# A nanobody against a flavodoxin domain

A surface made largely of loops poses a mixed chemical problem: exposed backbone offers hydrogen bonds, proline rings offer small nonpolar patches, and acidic side chains are costly to bury unpaired. This site, on a flavodoxin domain-containing protein from Actinomycetes, combines all three beside the end of a helix.

Target sequence: MRVLICTAGRHGATDTLGQEMARVFEHDGVDVDIRVPESVIRVDGYDALIIGSAVYSDRWLPAAKALVDRVSRSPHPPVWLFSCGPLHSSDRPVNVTSDAAHAAEQLHCVAHRTFPGKLDPEGLSAGERQIFDNSGAVAGDFRDWVGVCDWAREILACLTAGTPGS

Starting nanobody: QVQLVESGGGLVRPGGSLRLSCAASGSISRIIFSGWYRQAPGKQRELVARILANGIPNYADSVKGRFTISRDNAKNAVYLQMNSLKPEDTAVYYCNALITRRRSEQYWGQGTQVTVSS

Modelled complex:
């Protein structure tokens, strides 16, 4: 079984979520490729596809949206989608961005999840820092490693239906 | 050799129903997923419906609420119940599956014609 994970991010948090999913899959003997969206032209030869994007200003990154468009033009394996961010307090619901909803429709995705990310103000550009300062967002590392691992196991269960012959 | 064999295509009037069947023959350890693609003349092949190993279905938006995918694991078969058929559903329908033997490989049927016309 071969799984492709494609992540688009600016500051690494999204990529680390993809890496953690890969670690879970590889522990169970699944072959995983992790690639930047720009490098992926065709997806034949994969049994499953996971596409993740960071969210900035309620939008997916352009590279992730371009990958969705390319993949949607031909037969493709089953697709899972995830969004990394926006950061949120535990007392607010997390809404699906319009880009994520559109990607889900284009690819007929199996599921979409939103995971909290990491926001380090020292890693932001001047323009990004100004948006952060004005937004009321809270700096920190909010990555839900248990949630990411559990979701990766749910994906694997979809592909294996439990142990053969057990 | 694994083969996918489709049946159940044909001619039907708008608003009618058809049920497609696909059976996998040969030595099979596991079906990871199975489903249906379709291709109309001059168009690219598109997903219609897919069912995963755990029984979760996945539909194209254009068929949601009209088509139902199901499977019979004992027979290694997948079915597509097509209701409220429209002229736009006219296409060759292809069975597709990811099947494990020594390794996981994708298989395609030869296709079955569905024609919806008044």
């Amino acid at each position: 079984m071969r799984v492709l994970i494609c992540t688009a991010g600016r500051h690494g948090a999204t990529d680390t979520l993809g890496q953690e999913m890969a670690r879970v899959f590889e522990h169970d003997g699944v072959d995983v490729d992790i690639r930047v969206p720009e490098s992926v032209i065709r997806v034949d030869g994969y049994d499953a596809l996971i596409i993740g994007s960071a969210v900035y200003s309620d939008r997916w990154l352009p590279a992730a949206k371009a990958l969705v468009d390319r993949v949607s033009r031909s037969p493709h394996p089953p697709v899972w989608l995830f969004s990394c961010g926006p950061l949120h307090s535990s007392d607010r619901p997390v809404n699906v961005t319009s880009d994520a909803a559109h990607a889900a429709e284009q690819l007929h995705c199996v599921a979409h999840r939103t995971f909290p990310g990491k926001l380090d103000p020292e890693g932001l550009s001047a323009g990004e820092r100004q948006i952060f300062d004005n937004s009321g967002a809270v700096a920190g590392d909010f990555r839900d490693w248990v949630g990411v691992c559990d979701w990766a196991r749910e994906i694997l269960a979809c592909l294996t239906a439990g142990t053969p012959g057990s | 050799q694994v083969q996918l064999v489709e049946s159940g295509g044909g001619l039907v009037r708008p608003g009618g129903s058809l049920r497609l069947s696909c059976a996998a023959s040969g030595s099979i350890s596991r079906i990871i997923f199975s489903g249906w693609y379709r291709q109309a003349p001059g168009k690219q092949r598109e997903l219609v419906a897919r069912i995963l190993a755990n029984g979760i279905p996945n539909y194209a938006d254009s068929v949601k609420g009209r088509f139902t995918i199901s499977r019979d694991n004992a027979k290694n078969a997948v079915y597509l119940q097509m209701n409220s058929l429209k002229p736009e559903d006219t296409a060759v329908y292809y069975c597709n599956a990811l099947i494990t033997r020594r390794r996981s490989e994708q298989y395609w049927g030869q296709g079955t014609q569905v024609t919806v016309s008044s």

Residues are numbered sequentially along each chain, not by an antibody scheme. All structures and effects on binding are computational judgments of a predicted interface, not measurements.

## CDR2 and the target's loops and helix

Round 1 makes the substitution Arg50→Tyr in the binder's CDR2: likely a far poorer binder than the starting design. Arginine hydrogen-bonds to the backbone of target His76 and rests against Pro78, whereas the variant has no reliably modelled pose. In this setting, a rigid ring may be unable to replace the long, flexible donor.

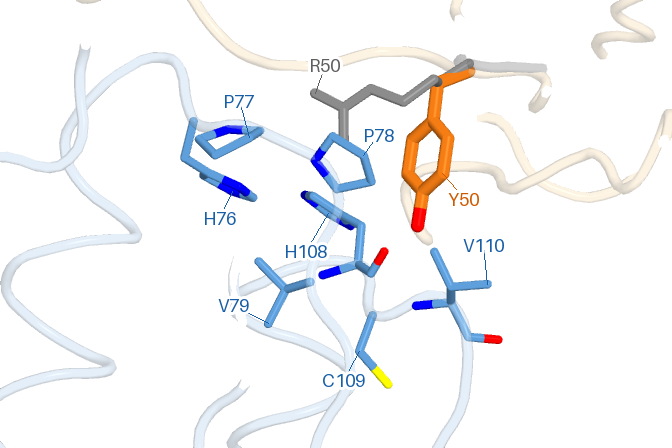
Arg50→Tyr, overlaid on the earlier pose near target His76, Pro78 and His108, with the old side chain gray, the new one orange and target residues blue. In every panel, a dashed line is a polar contact in that particular model; the text follows the consensus of the predictions, so the two can differ.

With Asn54→Thr, Ile56→Ala and Tyr59→Lys in CDR2, the round 2 binder is predicted to underperform the starting design. Asn54 originally lies against target Cys158, while Ile56 and Tyr59 only graze Cys158 and His108, respectively. The variant's placement is uncertain. A branched threonine might distort the CDR2 turn, but the three effects cannot be separated.

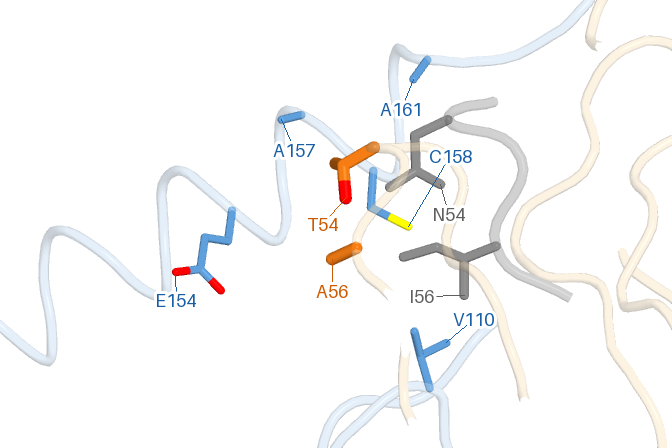
Asn54→Thr and Ile56→Ala near target Val110, Ala157 and Cys158.

Round 3 combines Asn54→Gly and Asn58→Met in CDR2 with Ser104→Arg in CDR3, and is expected to bind much more weakly than the starting design. No dependable pose emerges. Glycine removes the side chain that meets target Cys158, and methionine cannot reproduce Asn58's side-chain hydrogen bonding at the His108 backbone. Arginine also adds bulk where serine brushes target Met1 and Asp47.

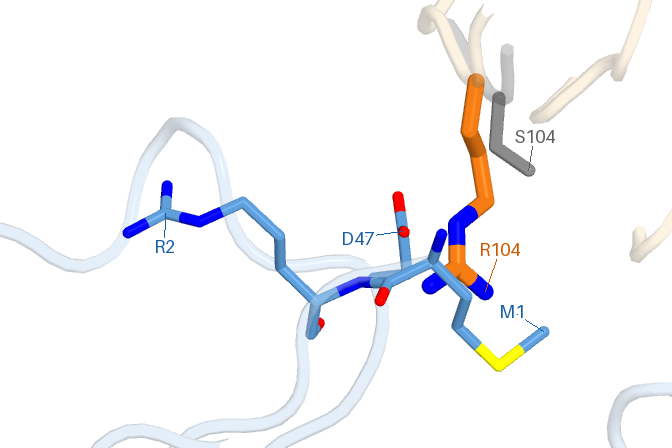
Ser104→Arg, overlaid on the earlier pose near target Met1, Arg2 and Asp47.

Round 4 brings Arg30→Lys in CDR1 with Asn54→Asp and Tyr59→Phe in CDR2: likely a far poorer binder than the starting design. Beforehand, these positions meet target Pro164, Cys158 and, faintly, His108; afterward, the pose is unresolved. Aspartate may be repelled by the carbonyl oxygens at the end of the target helix, although it is not tested alone.

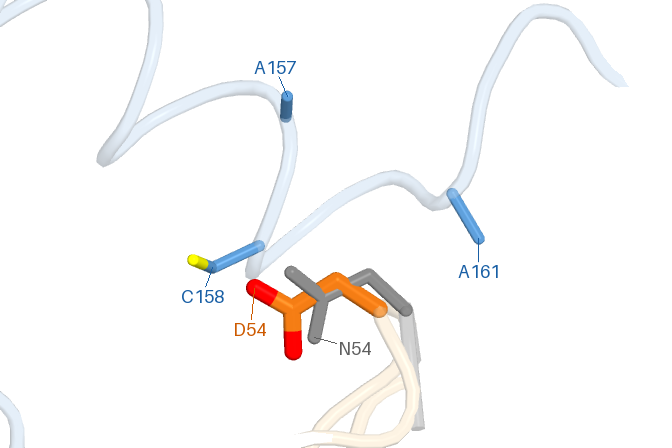
Asn54→Asp, overlaid on the earlier pose near target Ala157, Cys158 and Ala161.

## CDR1, CDR3 and the surface around target Asp47

With Ser29→Asp and Phe33→Met in CDR1, the round 5 binder is predicted to outperform the starting design, and becomes the best design so far. Position 29 has no lasting contact in either form. Phenylalanine touches target Pro78, while methionine reaches Pro77 too, perhaps because a flexible chain follows the rings more closely. Binder Ile32 and Leu98 also gain proline contacts, and Arg50 leaves Pro78 and moves its hydrogen bond from the His76 backbone to that of His108. The gain belongs to the pair.

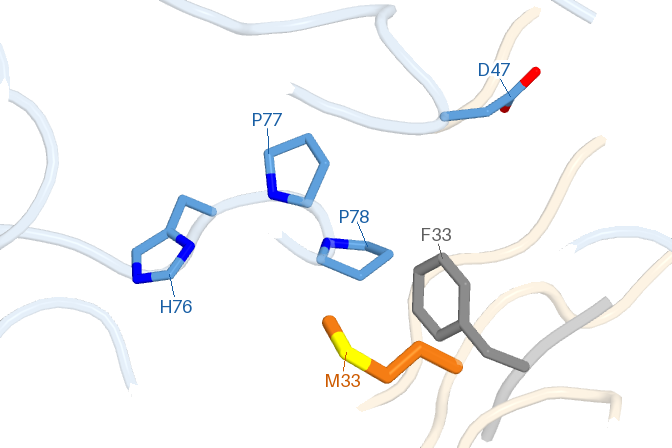
Phe33→Met beside target Pro77 and Pro78.

In round 6, the variant with Arg30→Leu in CDR1 and Ser104→Asn in CDR3 is expected to bind much more weakly than the best design so far. By now Arg30 hydrogen-bonds to target Thr163 and the Leu159 backbone, and Ser104 to Asp47. The variant has no trustworthy pose. Leucine's side chain cannot donate hydrogen bonds, and asparagine may be too long to stand in for serine.

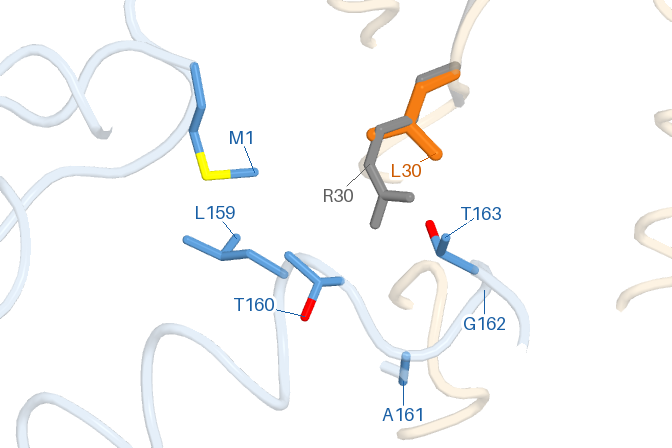
Arg30→Leu, overlaid on the earlier pose near target Leu159 and Thr163.

Round 7 makes Thr100→Arg in CDR3: likely a better binder than the best design so far, and it is carried forward. Threonine scarcely reaches target Asp47, but arginine has the length and positive charge to form a salt bridge with it. Binder Ser104 gains a backbone hydrogen bond with target Gly45, while Leu52 loses contact with Trp80. The new charge pair is the most plausible source of the gain.

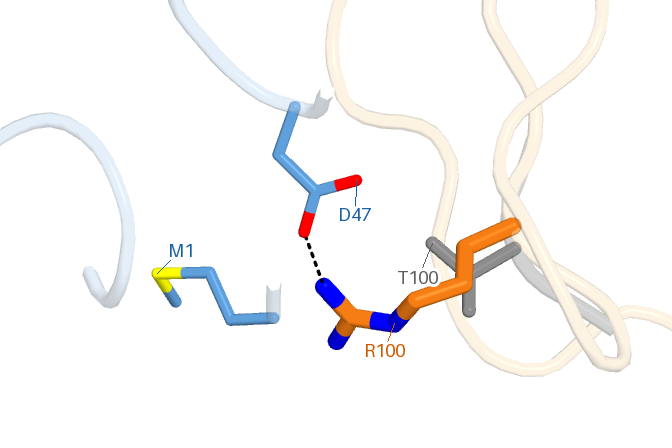
Thr100→Arg near target Met1 and Asp47.

With Ile32→Thr in CDR1 and Arg100→Leu in CDR3, the round 8 binder is predicted to underperform the best design so far. Threonine trades isoleucine's packing against target Asp47 and Pro78 for a hydrogen bond to Asp47. Leucine gives up the salt bridge and finds no stable partner, and binder Arg30 loses its hold on target Leu159 and Thr160. The neutral hydrogen bond and some added packing by binder Leu52 and Leu98 apparently cannot compensate.

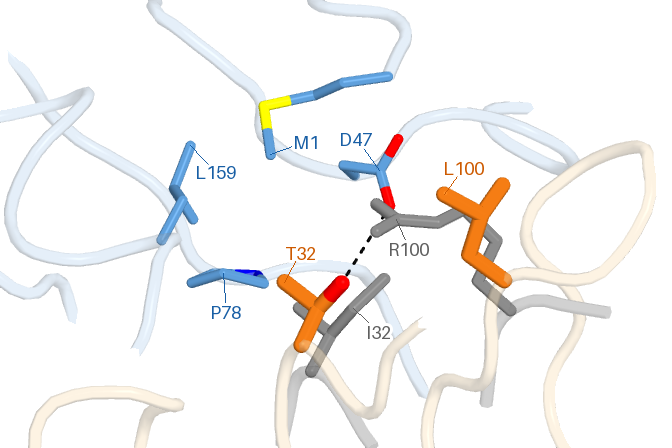
Ile32→Thr and Arg100→Leu near target Asp47 and Pro78.

As a variant of the best design so far, round 9's Leu98→Arg in CDR3 is expected to be a much weaker binder. Leucine sits against target Pro77, and with arginine the complex cannot be placed with confidence. Despite the acid nearby, this position seems to need a nonpolar side chain against the proline ring.

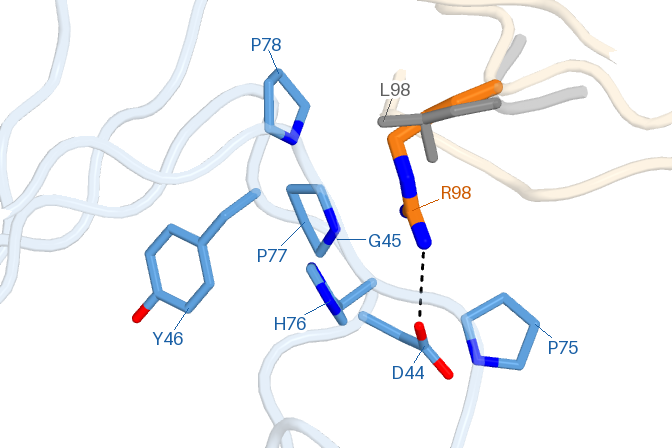
Leu98→Arg, overlaid on the earlier pose near target Pro75, Pro77 and Pro78.

## CDR2 between target His108 and Cys158

Round 10 joins Ser34→Met in CDR1 with Arg50→Tyr and Ile56→Thr in CDR2: likely a better binder than the best design so far, and all three are kept. Tyrosine preserves the hydrogen bond to the target's His108 backbone and adds packing against Val110. Position 34 stays out of steady contact, and Thr56 only skims Val110 and Cys158. Binder Leu52 regains target Trp80, Ala53 meets Leu159, and Asn54 gains a backbone hydrogen bond with Cys158, although the Met33–Pro77 and Arg30–Thr160 packing is lost.

The same tyrosine fares badly in round 1. Position 50 has since changed partners, which may explain the difference, but the accompanying substitutions could also be responsible.

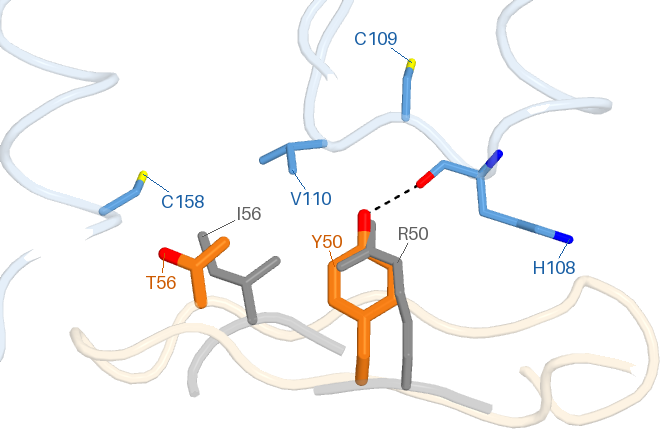
Arg50→Tyr and Ile56→Thr near target His108, Val110 and Cys158.

With Arg30→Gln in CDR1 and Asn54→Leu and Thr56→Trp in CDR2, the round 11 binder is predicted to fall far short of the best design so far. Arg30 and Thr56 make only glancing contacts, but Asn54 lies against target Ala157 and Cys158 and bonds backbone to backbone with Cys158 and Thr160. The variant has no convincing pose. Asparagine may support a turn that its replacements do not, and tryptophan may add crowding.

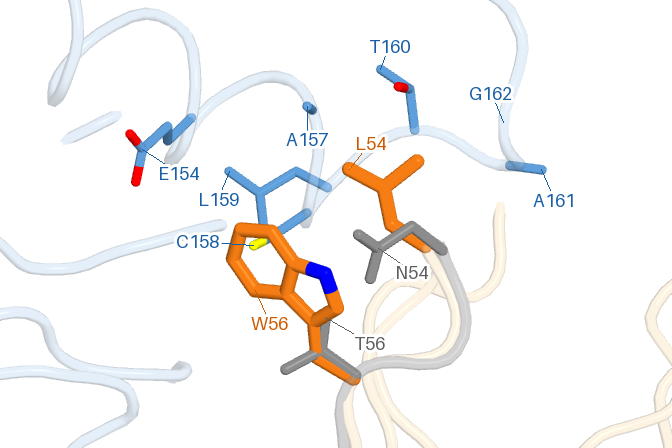
Asn54→Leu and Thr56→Trp, overlaid on the earlier pose near target Ala157, Cys158 and Thr160.

In round 12, the CDR2 variant with Tyr50→Phe and Leu52→Ile is expected to bind more weakly than the best design so far. Isoleucine retains leucine's contacts with target Pro78, Trp80, Val110 and Cys158. Phenylalanine, lacking the hydroxyl, loses the His108 hydrogen bond along with the Val110 packing. This seems the likelier cause, even though binder Asn58 gains a bond to the His108 backbone and Arg30 one to Thr163.

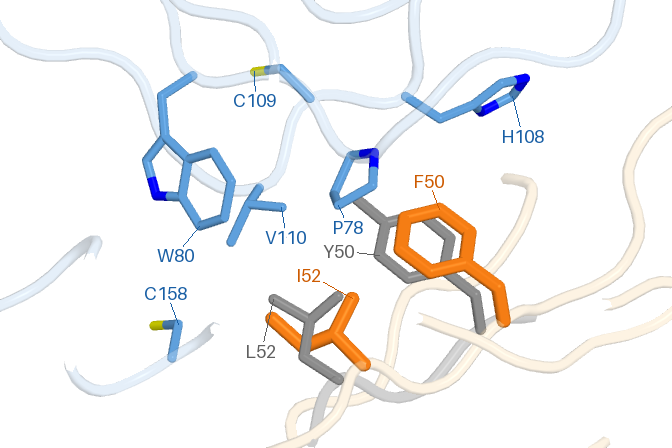
Tyr50→Phe and Leu52→Ile near target Trp80, His108 and Val110.

Round 13 pairs Ala53→Leu in CDR2 with Leu98→Lys in CDR3: likely a far poorer binder than the best design so far. Alanine fits against target Leu159 and Thr160 while bonding to the Cys158 backbone, and Leu98 touches Asp47 and Pro77. No reliable pose remains. Leucine may be too large beside the helix, while lysine repeats the positive charge tried in round 9.

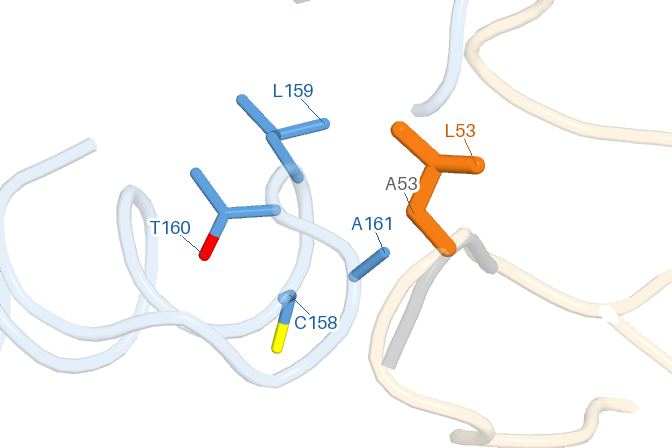
Ala53→Leu, overlaid on the earlier pose near target Cys158, Leu159 and Thr160.

## CDR3 at the acidic edge

With Arg100→Tyr in CDR3, the round 14 binder is predicted to underperform the best design so far by a wide margin. The salt bridge with target Asp47 disappears, and tyrosine makes no persistent contact. Charge and reach, more than bulk, appear to matter here.

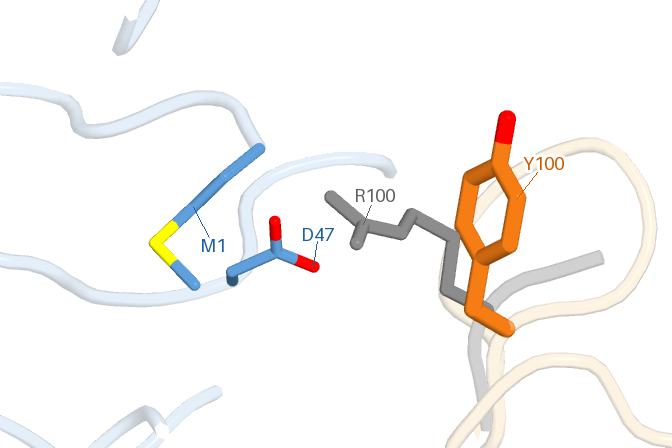
Arg100→Tyr near target Met1 and Asp47.

Round 15's variant, with Arg30→Ser in CDR1 and Leu98→Asn and Arg103→Tyr in CDR3, is expected to bind much more weakly than the best design so far. Position 30 loses its light contacts around target Leu159, and position 103 those with Asp44 and Gly45. Asn98 merely brushes Asp47 and Pro77, where leucine sits snugly, though binder Ser104 gains packing against Asp47. Lost nonpolar contact and reduced positive charge may both contribute.

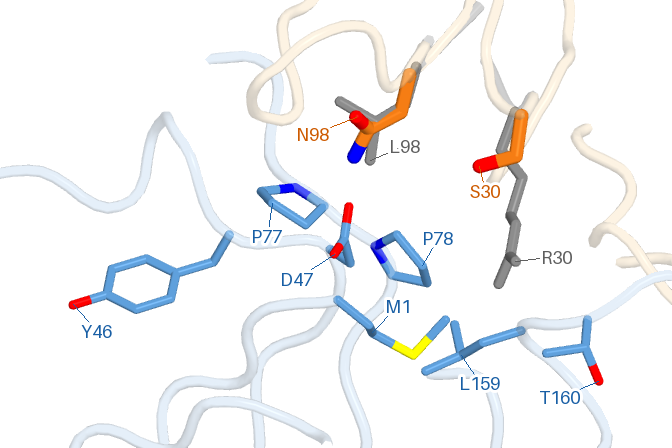
Leu98→Asn and Arg30→Ser near target Asp47, Pro77 and Leu159.

## The assembled interface

The best design overall comes from round 10. It carries Ser29→Asp, Phe33→Met, Ser34→Met, Arg50→Tyr, Ile56→Thr and Thr100→Arg, and is predicted to bind far better than the start, with a confidently modelled interface.

Final nanobody: QVQLVESGGGLVRPGGSLRLSCAASGSIDRIIMMGWYRQAPGKQRELVAYILANGTPNYADSVKGRFTISRDNAKNAVYLQMNSLKPEDTAVYYCNALIRRRRSEQYWGQGTQVTVSS

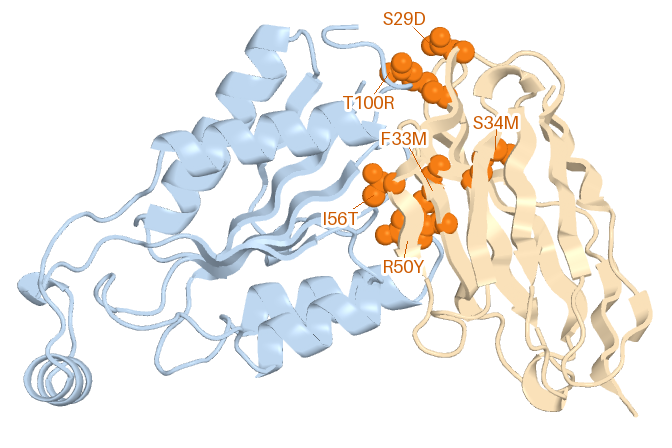
The final complex, with the target pale blue, the binder pale orange and the side chains that differ from the start as orange spheres.

The predictions favor arginine at binder position 100 to pair with target Asp47, supported by a hydrogen bond from Ser104. They favor nonpolar side chains at binder positions 32, 33 and 98 over the target's Pro77–Pro78 patch, and Leu52 against Trp80 and Val110. Position 50 appears to need a donor for the target backbone, with tyrosine suitable only in the later context. A small Ala53 and a retained Asn54 are favored at the helix end, although neither is varied alone.

The changes to avoid, on these predictions, are charged or polar residues at 98, neutral residues at 100, loss of the hydroxyl at 50 and added bulk in the CDR2 turn.